# Shaping a minibinder against a Curtobacterium acetyltransferase

The target is a GNAT family N-acetyltransferase from Curtobacterium. The site consists of loops rich in leucine and aromatic side chains, and the binder is a helical protein of 87 residues.

Target sequence: MDTPAASGTTKRRVGLRLVRPLLTWGARPTVTIDGVGHPAQWGTGTWAVADDGDTVVGVFLFNRLWRSGAAAARVGDADELEYRVGSLPFLPGRLVVPHR

Starting binder: PSAREQLLALAASIRRFMEANARSFLRNLRGWGRATRRFRREFRRIVRENRLEETEDEDVAGVVEILETFFDDIEIAIRLGEEALEQ

Co-folded model of the target and the binder:
């Protein structure tokens, strides 16, 4: 399996763990990659991003009526990101690089 | 206005209240309780007057279900907030 040299035009995979809060308010997460939304499930998935660190990864929650829990971060060098949100859906979420 | 329009207007009012008041949740649990009861009362009125318990419109039924979930979860959140203040 050949991986291209570290070039700003190459894609790579980033892990994203969506931590389910105690209360979800009937909402499901949507992951955005440079503003393009993709419905997602709670838990861990992988996402293709440009291998230049400039991709913005975001998450928001949606239940047909409201968006809530928004967070965004530039992916940088991270191999993994973790999304957390409190049980109050009207406050922003957090996207962090998990401590290994 | 249609039942759907009434439910969407209610949802918009709920969202505005939550956005304006989320940062003061623990400091104003009584206000959150009062607002939630007003919103739930309006929700029940819409459901009753439009007979939405019997609706065959799947979009409307889905919105009703989401609002029912919201009211259940906000009551839990308020109770948890009250317990946290008593600690």
């Amino acid at each position: 399996m050949d991986t291209p040299a570290a070039s700003g035009t190459t894609k790579r995979r980033v892990g994203l763990r969506l931590v389910r809060p105690l209360l979800t308010w009937g909402a499901r997460p949507t992951v955005t990659i440079d503003g393009v939304g993709h419905p997602a499930q709670w838990g861990t998935g992988t996402w293709a991003v440009a291998d230049d660190g400039d991709t913005v990864v975001g998450v928001f929650l949606f239940n047909r009526l409201w968006r809530s829990g928004a967070a965004a971060a530039r992916v940088g060098d991270a191999d993994e990101l973790e999304y957390r949100v409190g049980s109050l859906p009207f406050l922003p979420g957090r996207l962090v690089v998990p401590h290994r | 206005p249609s039942a759907r329009e009434q439910l969407l207007a209610l949802a918009a009012s709920i969202r505005r209240f939550m956005e304006a008041n989320a940062r003061s949740f623990l400091r104003n649990l009584r206000g959150w309780g009062r607002a939630t009861r007003r919103f739930r009362r309006e929700f029940r009125r819409i459901v009753r007057e439009n007979r939405l318990e019997e609706t065959e419109d799947e979009d409307v039924a889905g919105v009703v279900e989401i609002l029912e979930t919201f009211f259940d979860d906000i009551e839990i959140a308020i109770r948890l907030g009250e317990e946290a203040l008593e600690q």

Initially, binder helix 1 and the following loop meet target Leu65, Trp66 and the region around Phe90, while helix 3 runs from target Arg64 to Leu23 and Trp25. All structures and binding effects here come from calculation rather than experiment. Each mutant is built from and compared with the working design, the best binder so far.

## Helix 3 and its surroundings

What does W32Y+D73F do to the starting binder? Predicted affinity decreases sharply, and no reliable pose emerges. Binder Trp32 has no steady target contact, whereas Asp73 hydrogen-bonds to the backbone of target Trp25. Phenylalanine cannot make that bond, so D73F is the likelier cause, though it is not isolated.

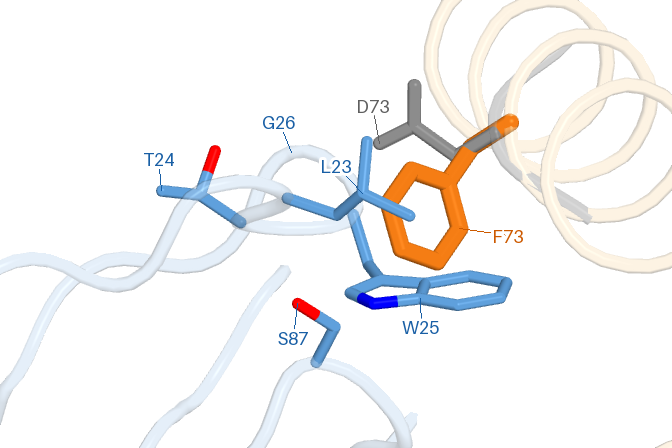
D73F near target Leu23 and Trp25, with the mutant laid onto the earlier pose (old side chain gray, new orange, target blue). Throughout, dashed lines are the polar contacts of just the one model drawn; the description keeps to bonds found in a majority of the models.

How does F25L+G62Y fare? The calculation disfavors it. Binder Tyr62 rests against target Arg64, which glycine only grazes, but the smaller Leu25 loses touch with target Leu88. That loss may outweigh the added packing.

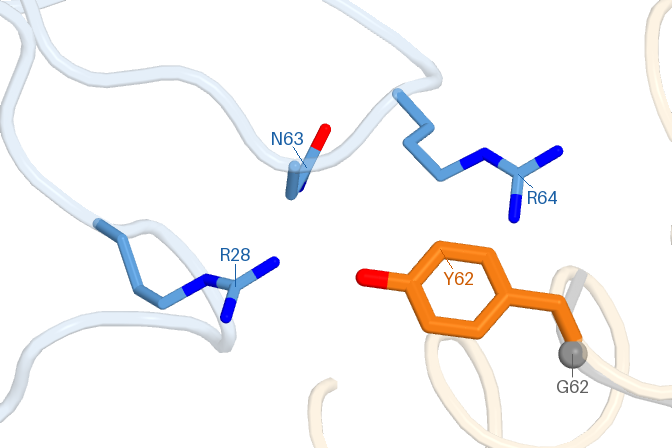
G62Y beside target Arg28, Asn63 and Arg64.

What happens with I66Y+A77F? The predicted effect is strongly negative. Binder Ile66 normally meets target Asn63 and Leu65, and Ala77 meets target Trp25. Two added rings may crowd these sites, but the mutant's placement is too uncertain to tell.

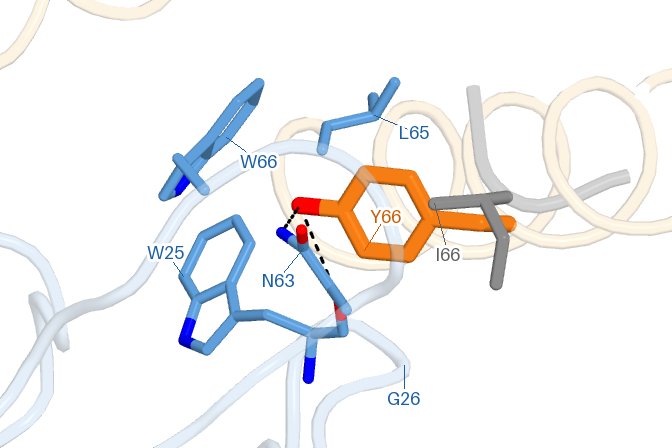
I66Y near target Asn63, Leu65 and Trp66.

And with D59N+I66W? Predicted affinity is lower. Neutral Asn59 loses the salt bridge and backbone hydrogen bond with target Arg64. The new tryptophan reaches target Trp66, but binder Leu67 and Phe70 lose contact with target Leu65 and Trp66, respectively, suggesting that its bulk displaces neighbors.

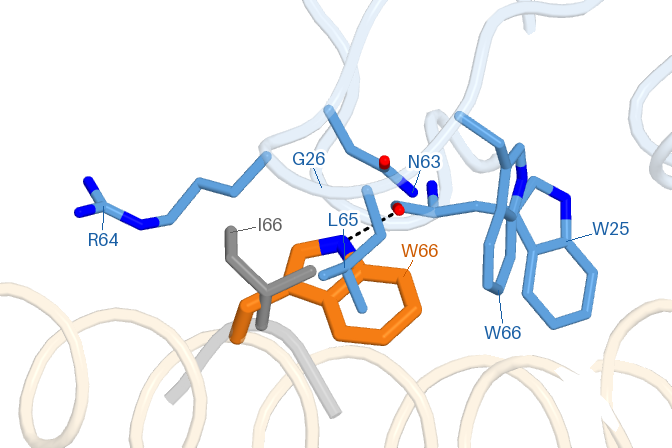
I66W among target Asn63, Leu65 and Trp66.

What follows from F25Y+L80S? It is computed to be unfavorable. Binder Tyr25 still meets target Leu88, but Ser80 gives up a marginal contact with target Leu22, and binder Ile76 parts from target Leu23. Serine may loosen this nonpolar edge, although either substitution could be responsible.

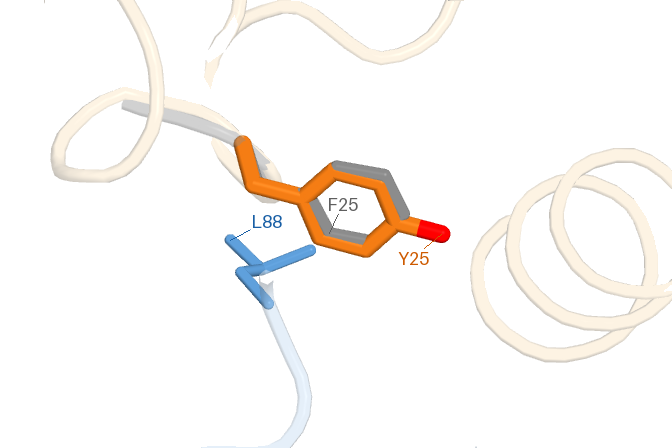
F25Y beside target Leu88, with the old binder laid onto the new pose.

What does A77L do alone? Predicted affinity increases, and this becomes the working design. Alanine touches only target Trp25, while leucine also reaches Leu23, Ser87 and Leu88, plausibly filling space between two loops. Binder Arg15 also gains a hydrogen bond to the backbone of target Arg67.

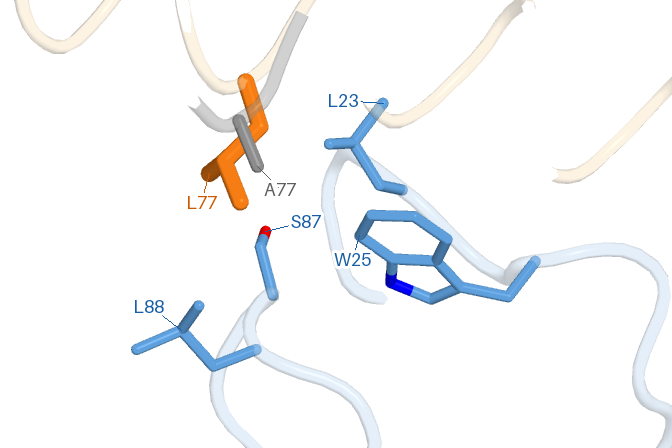
A77L among target Leu23, Trp25, Ser87 and Leu88.

## Side chains facing the target backbone

How does R23P+D73N compare? The predicted effect is negative. Binder Asn73 stays against target Leu23 and Trp25 but loses the backbone hydrogen bond, for which charged aspartate may be the better acceptor. Binder Pro23 brushes target Leu91, where arginine has no steady contact, and could also strain its own loop.

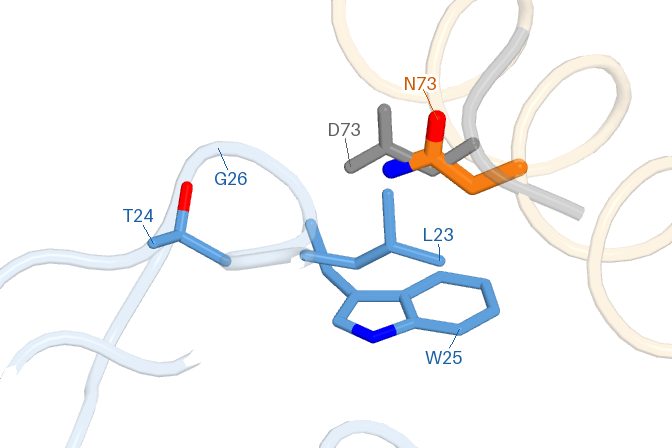
D73N beside target Leu23, Thr24, Trp25 and Gly26.

What about R15S+E58D? Predicted affinity decreases. Binder Ser15 keeps contact with target Phe90 but loses target Trp66 and the bond to the Arg67 backbone. Either acid at binder position 58 only grazes target Arg64, so the shortening at 15 probably matters more.

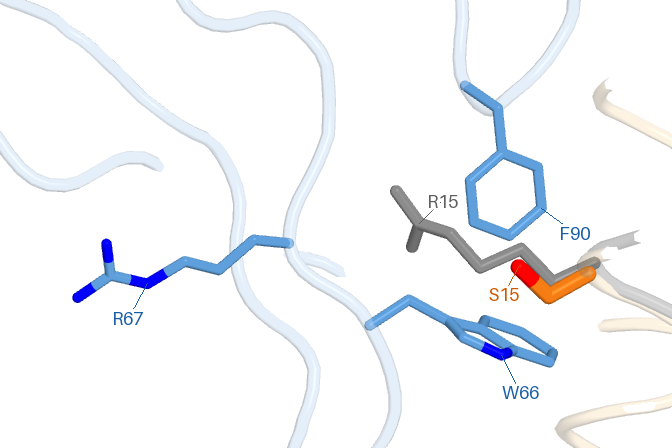
R15S near target Trp66, Arg67 and Phe90.

## Around target Trp25, Leu65 and Trp66

What is the effect of L67V+I76A? It is strongly disfavored by the calculation, which finds no dependable pose. Binder Leu67 and Ile76 ordinarily cover target Leu65 and Leu23, respectively. Trimming both probably removes hydrophobic support at two separate points along helix 3.

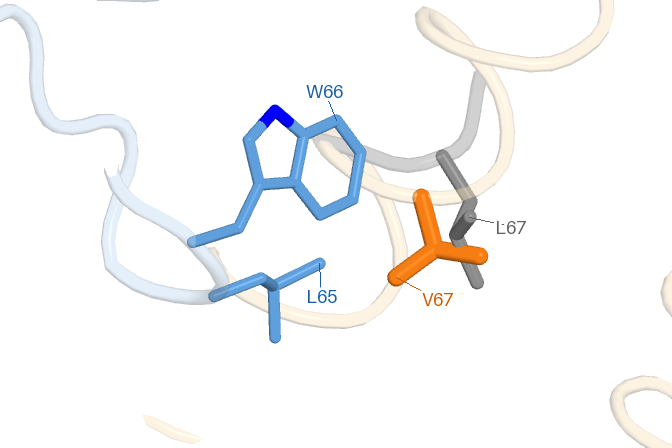
L67V near target Leu65 and Trp66.

How does V63I+F70V turn out? Predicted affinity is higher, and both substitutions enter the working design. Binder Ile63 touches target Leu65 more lightly than valine does, while Val70 retains phenylalanine's partners, target Trp25 and Trp66. Binder Met18 gains contact with both tryptophans as Ala11 and Ile14 leave target Trp66. The smaller residue at 70 may let the helices settle differently.

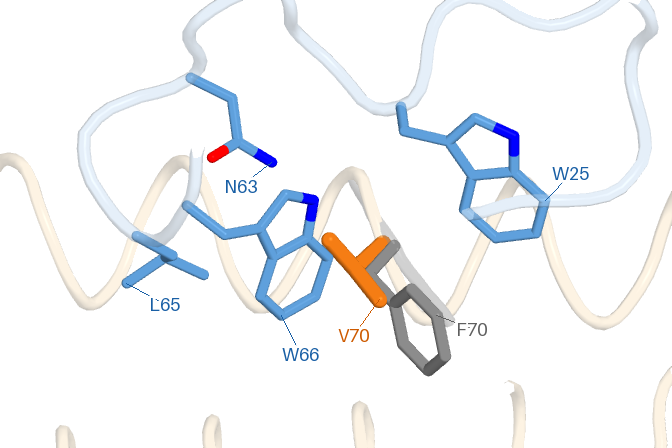
F70V near target Trp25, Leu65 and Trp66.

Does E19R+L77M make a difference? Predicted affinity is essentially unchanged, so the working design stands. Binder position 19 meets target Phe90 with either charge. Binder Met77 keeps leucine's partners and adds target Pro89, while Met18 loses target Trp66, possibly an even trade.

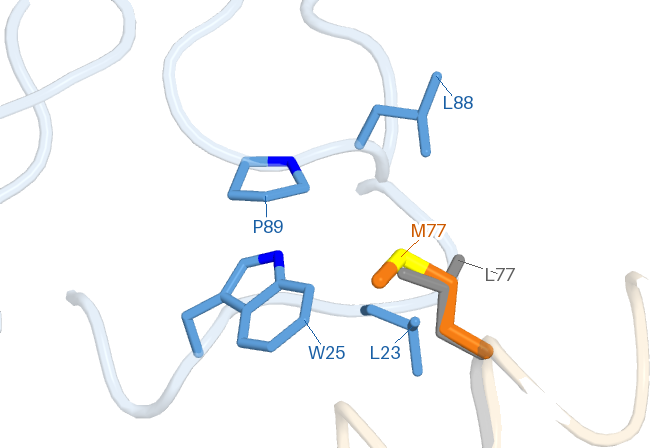
L77M among target Leu23, Trp25, Leu88 and Pro89.

What does V70M do? It is computed to be unfavorable. Methionine keeps target Trp66 but loses Trp25, and binder Met18 separates from target Trp66. Compact valine seems to fit between the tryptophans better than a longer side chain.

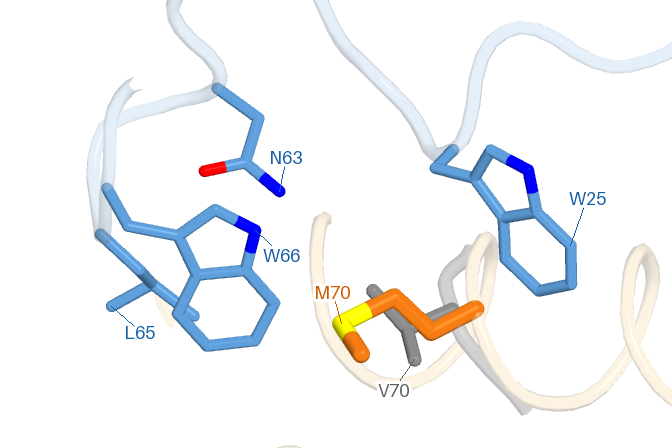
V70M near target Trp25 and Trp66.

What if I63V restores the original valine? The predicted effect is neutral, and Ile63 stays. Either residue only skims target Arg64 and Leu65. This points to F70V as the source of the gain in V63I+F70V.

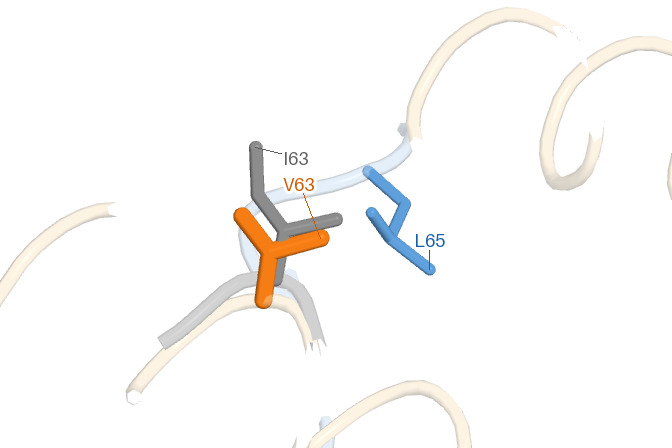
I63V beside target Leu65.

## The face around target Phe90

What comes of R15Y+E19Q? The calculation favors it, and the pair joins the working design. Binder Tyr15 adds target Pro89 to arginine's partners, Trp66 and Phe90, while Gln19 stays on target Phe90. An aromatic ring plausibly suits this ring-rich surface, but neither substitution is tested alone. Elsewhere, binder Ala22 replaces Met18 against target Phe90, and binder Phe25 and Leu77 lose target Leu88 and Trp25, respectively.

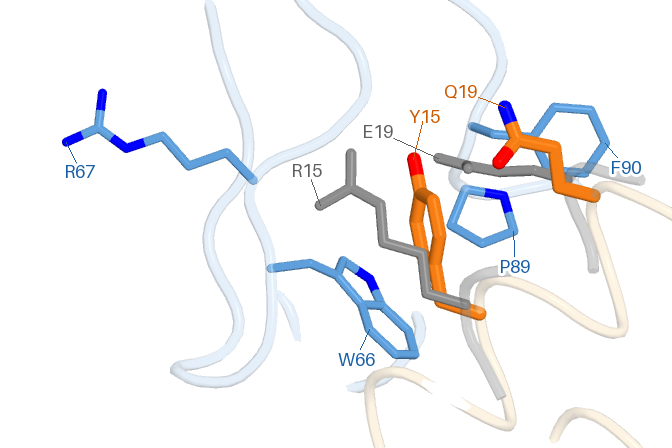
R15Y+E19Q near target Trp66, Pro89 and Phe90.

Where does Y15W+L80I stand? Predicted affinity stays about level, and neither substitution is kept. Binder Trp15 adds target Ser68, and Ile80, like leucine, hardly reaches target Leu22. Binder Asp59 loses its bonds to target Arg64, perhaps offsetting the extra packing.

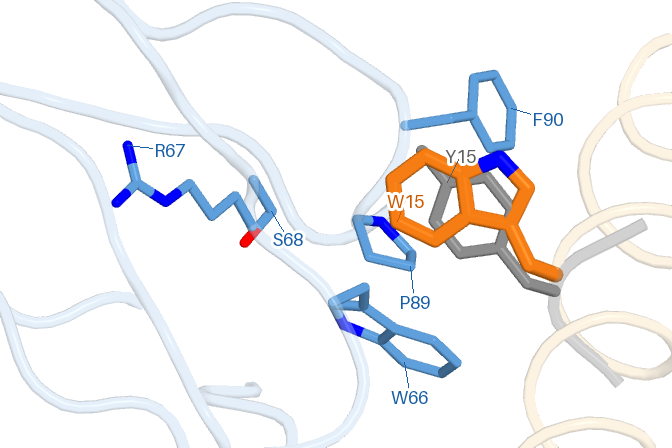
Y15W among target Trp66, Ser68, Pro89 and Phe90.

## The target loop from Asn63 to Trp66

How much does I66V matter? The computed effect is negligible, so isoleucine remains. Valine holds target Asn63 and Leu65 and adds Arg64, suggesting that isoleucine's extra carbon is dispensable.

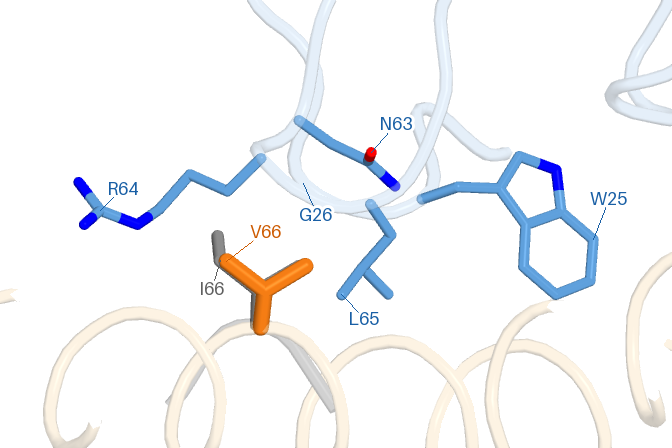
I66V beside target Asn63, Arg64 and Leu65.

And I66D+D73A? Predicted affinity is lower. Binder Asp66 gains a hydrogen bond to the backbone of target Arg64 but puts a charge against target Leu65, and binder Asp59 loses its own backbone bond. Binder Ala73 gives up target Leu23 and the bond to Trp25. Either substitution could explain the decline.

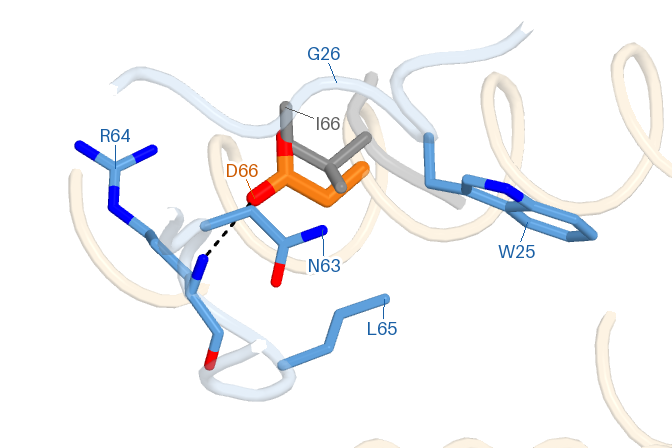
I66D beside target Asn63, Arg64 and Leu65.

What does A11I bring? The predicted effect is large and negative. Isoleucine reaches target Trp66 as well as alanine's partner, Leu65, but binder Met18 and Leu67 lose those respective contacts. The branched side chain may wedge apart a closely fitted region.

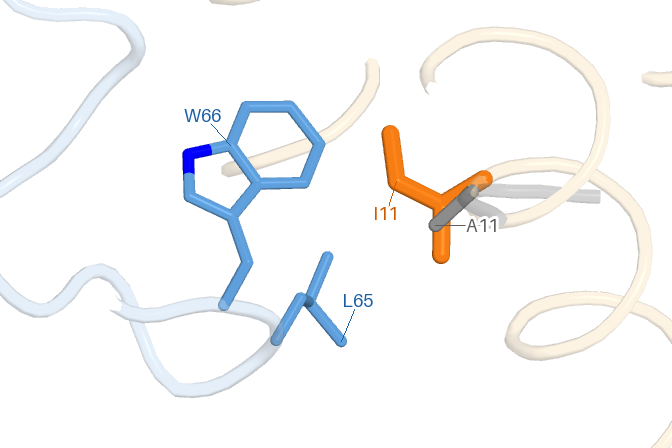
A11I against target Leu65 and Trp66.

How does Y15N+D59W fare? It is disfavored by the calculation. Binder Asn15 keeps target Trp66 and Phe90 but loses Pro89. Binder Trp59 forfeits both bonds to target Arg64 and finds no steady partner. Packing gained elsewhere apparently fails to compensate.

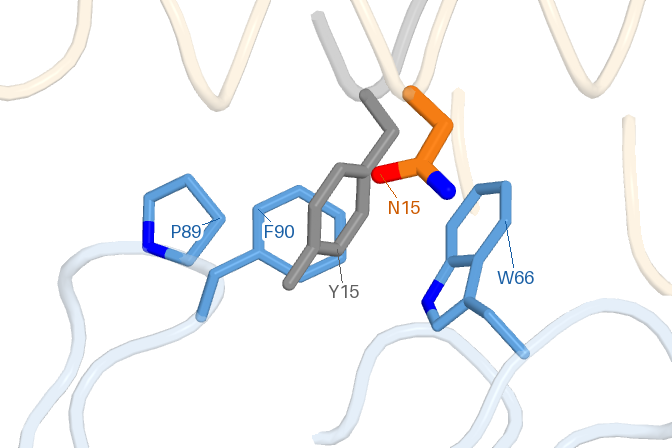
Y15N near target Trp66, Pro89 and Phe90.

## The whole interface

The best design overall carries R15Y+E19Q+V63I+F70V+A77L. Its interface is confidently modelled, and its predicted affinity is far higher than the starting binder's.

Final binder: PSAREQLLALAASIYRFMQANARSFLRNLRGWGRATRRFRREFRRIVRENRLEETEDEDVAGIVEILETVFDDIEILIRLGEEALEQ

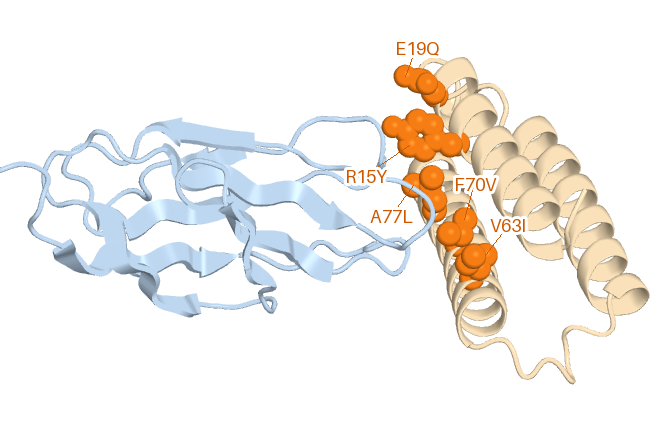
The final complex, with the target pale blue, the binder pale orange and side chains that differ from the start as orange spheres.

The predictions favor nonpolar side chains sized to these loops. On the binder, that means small alanine at 11, compact valine at 70 between the target tryptophans, isoleucine or valine at 66, and leucine or methionine at 77. Tyrosine or tryptophan at 15 appears to suit target Trp66, Pro89 and Phe90.

Paired substitutions also suggest keeping binder Leu67 and Ile76 against the target leucines, Asp73 at the backbone of target Trp25 and, less firmly, Asp59 at target Arg64. The calculations argue against stripping these contacts or adding bulk at binder positions 11 and 70, and, on paired evidence only, against a large ring or an acid at 66.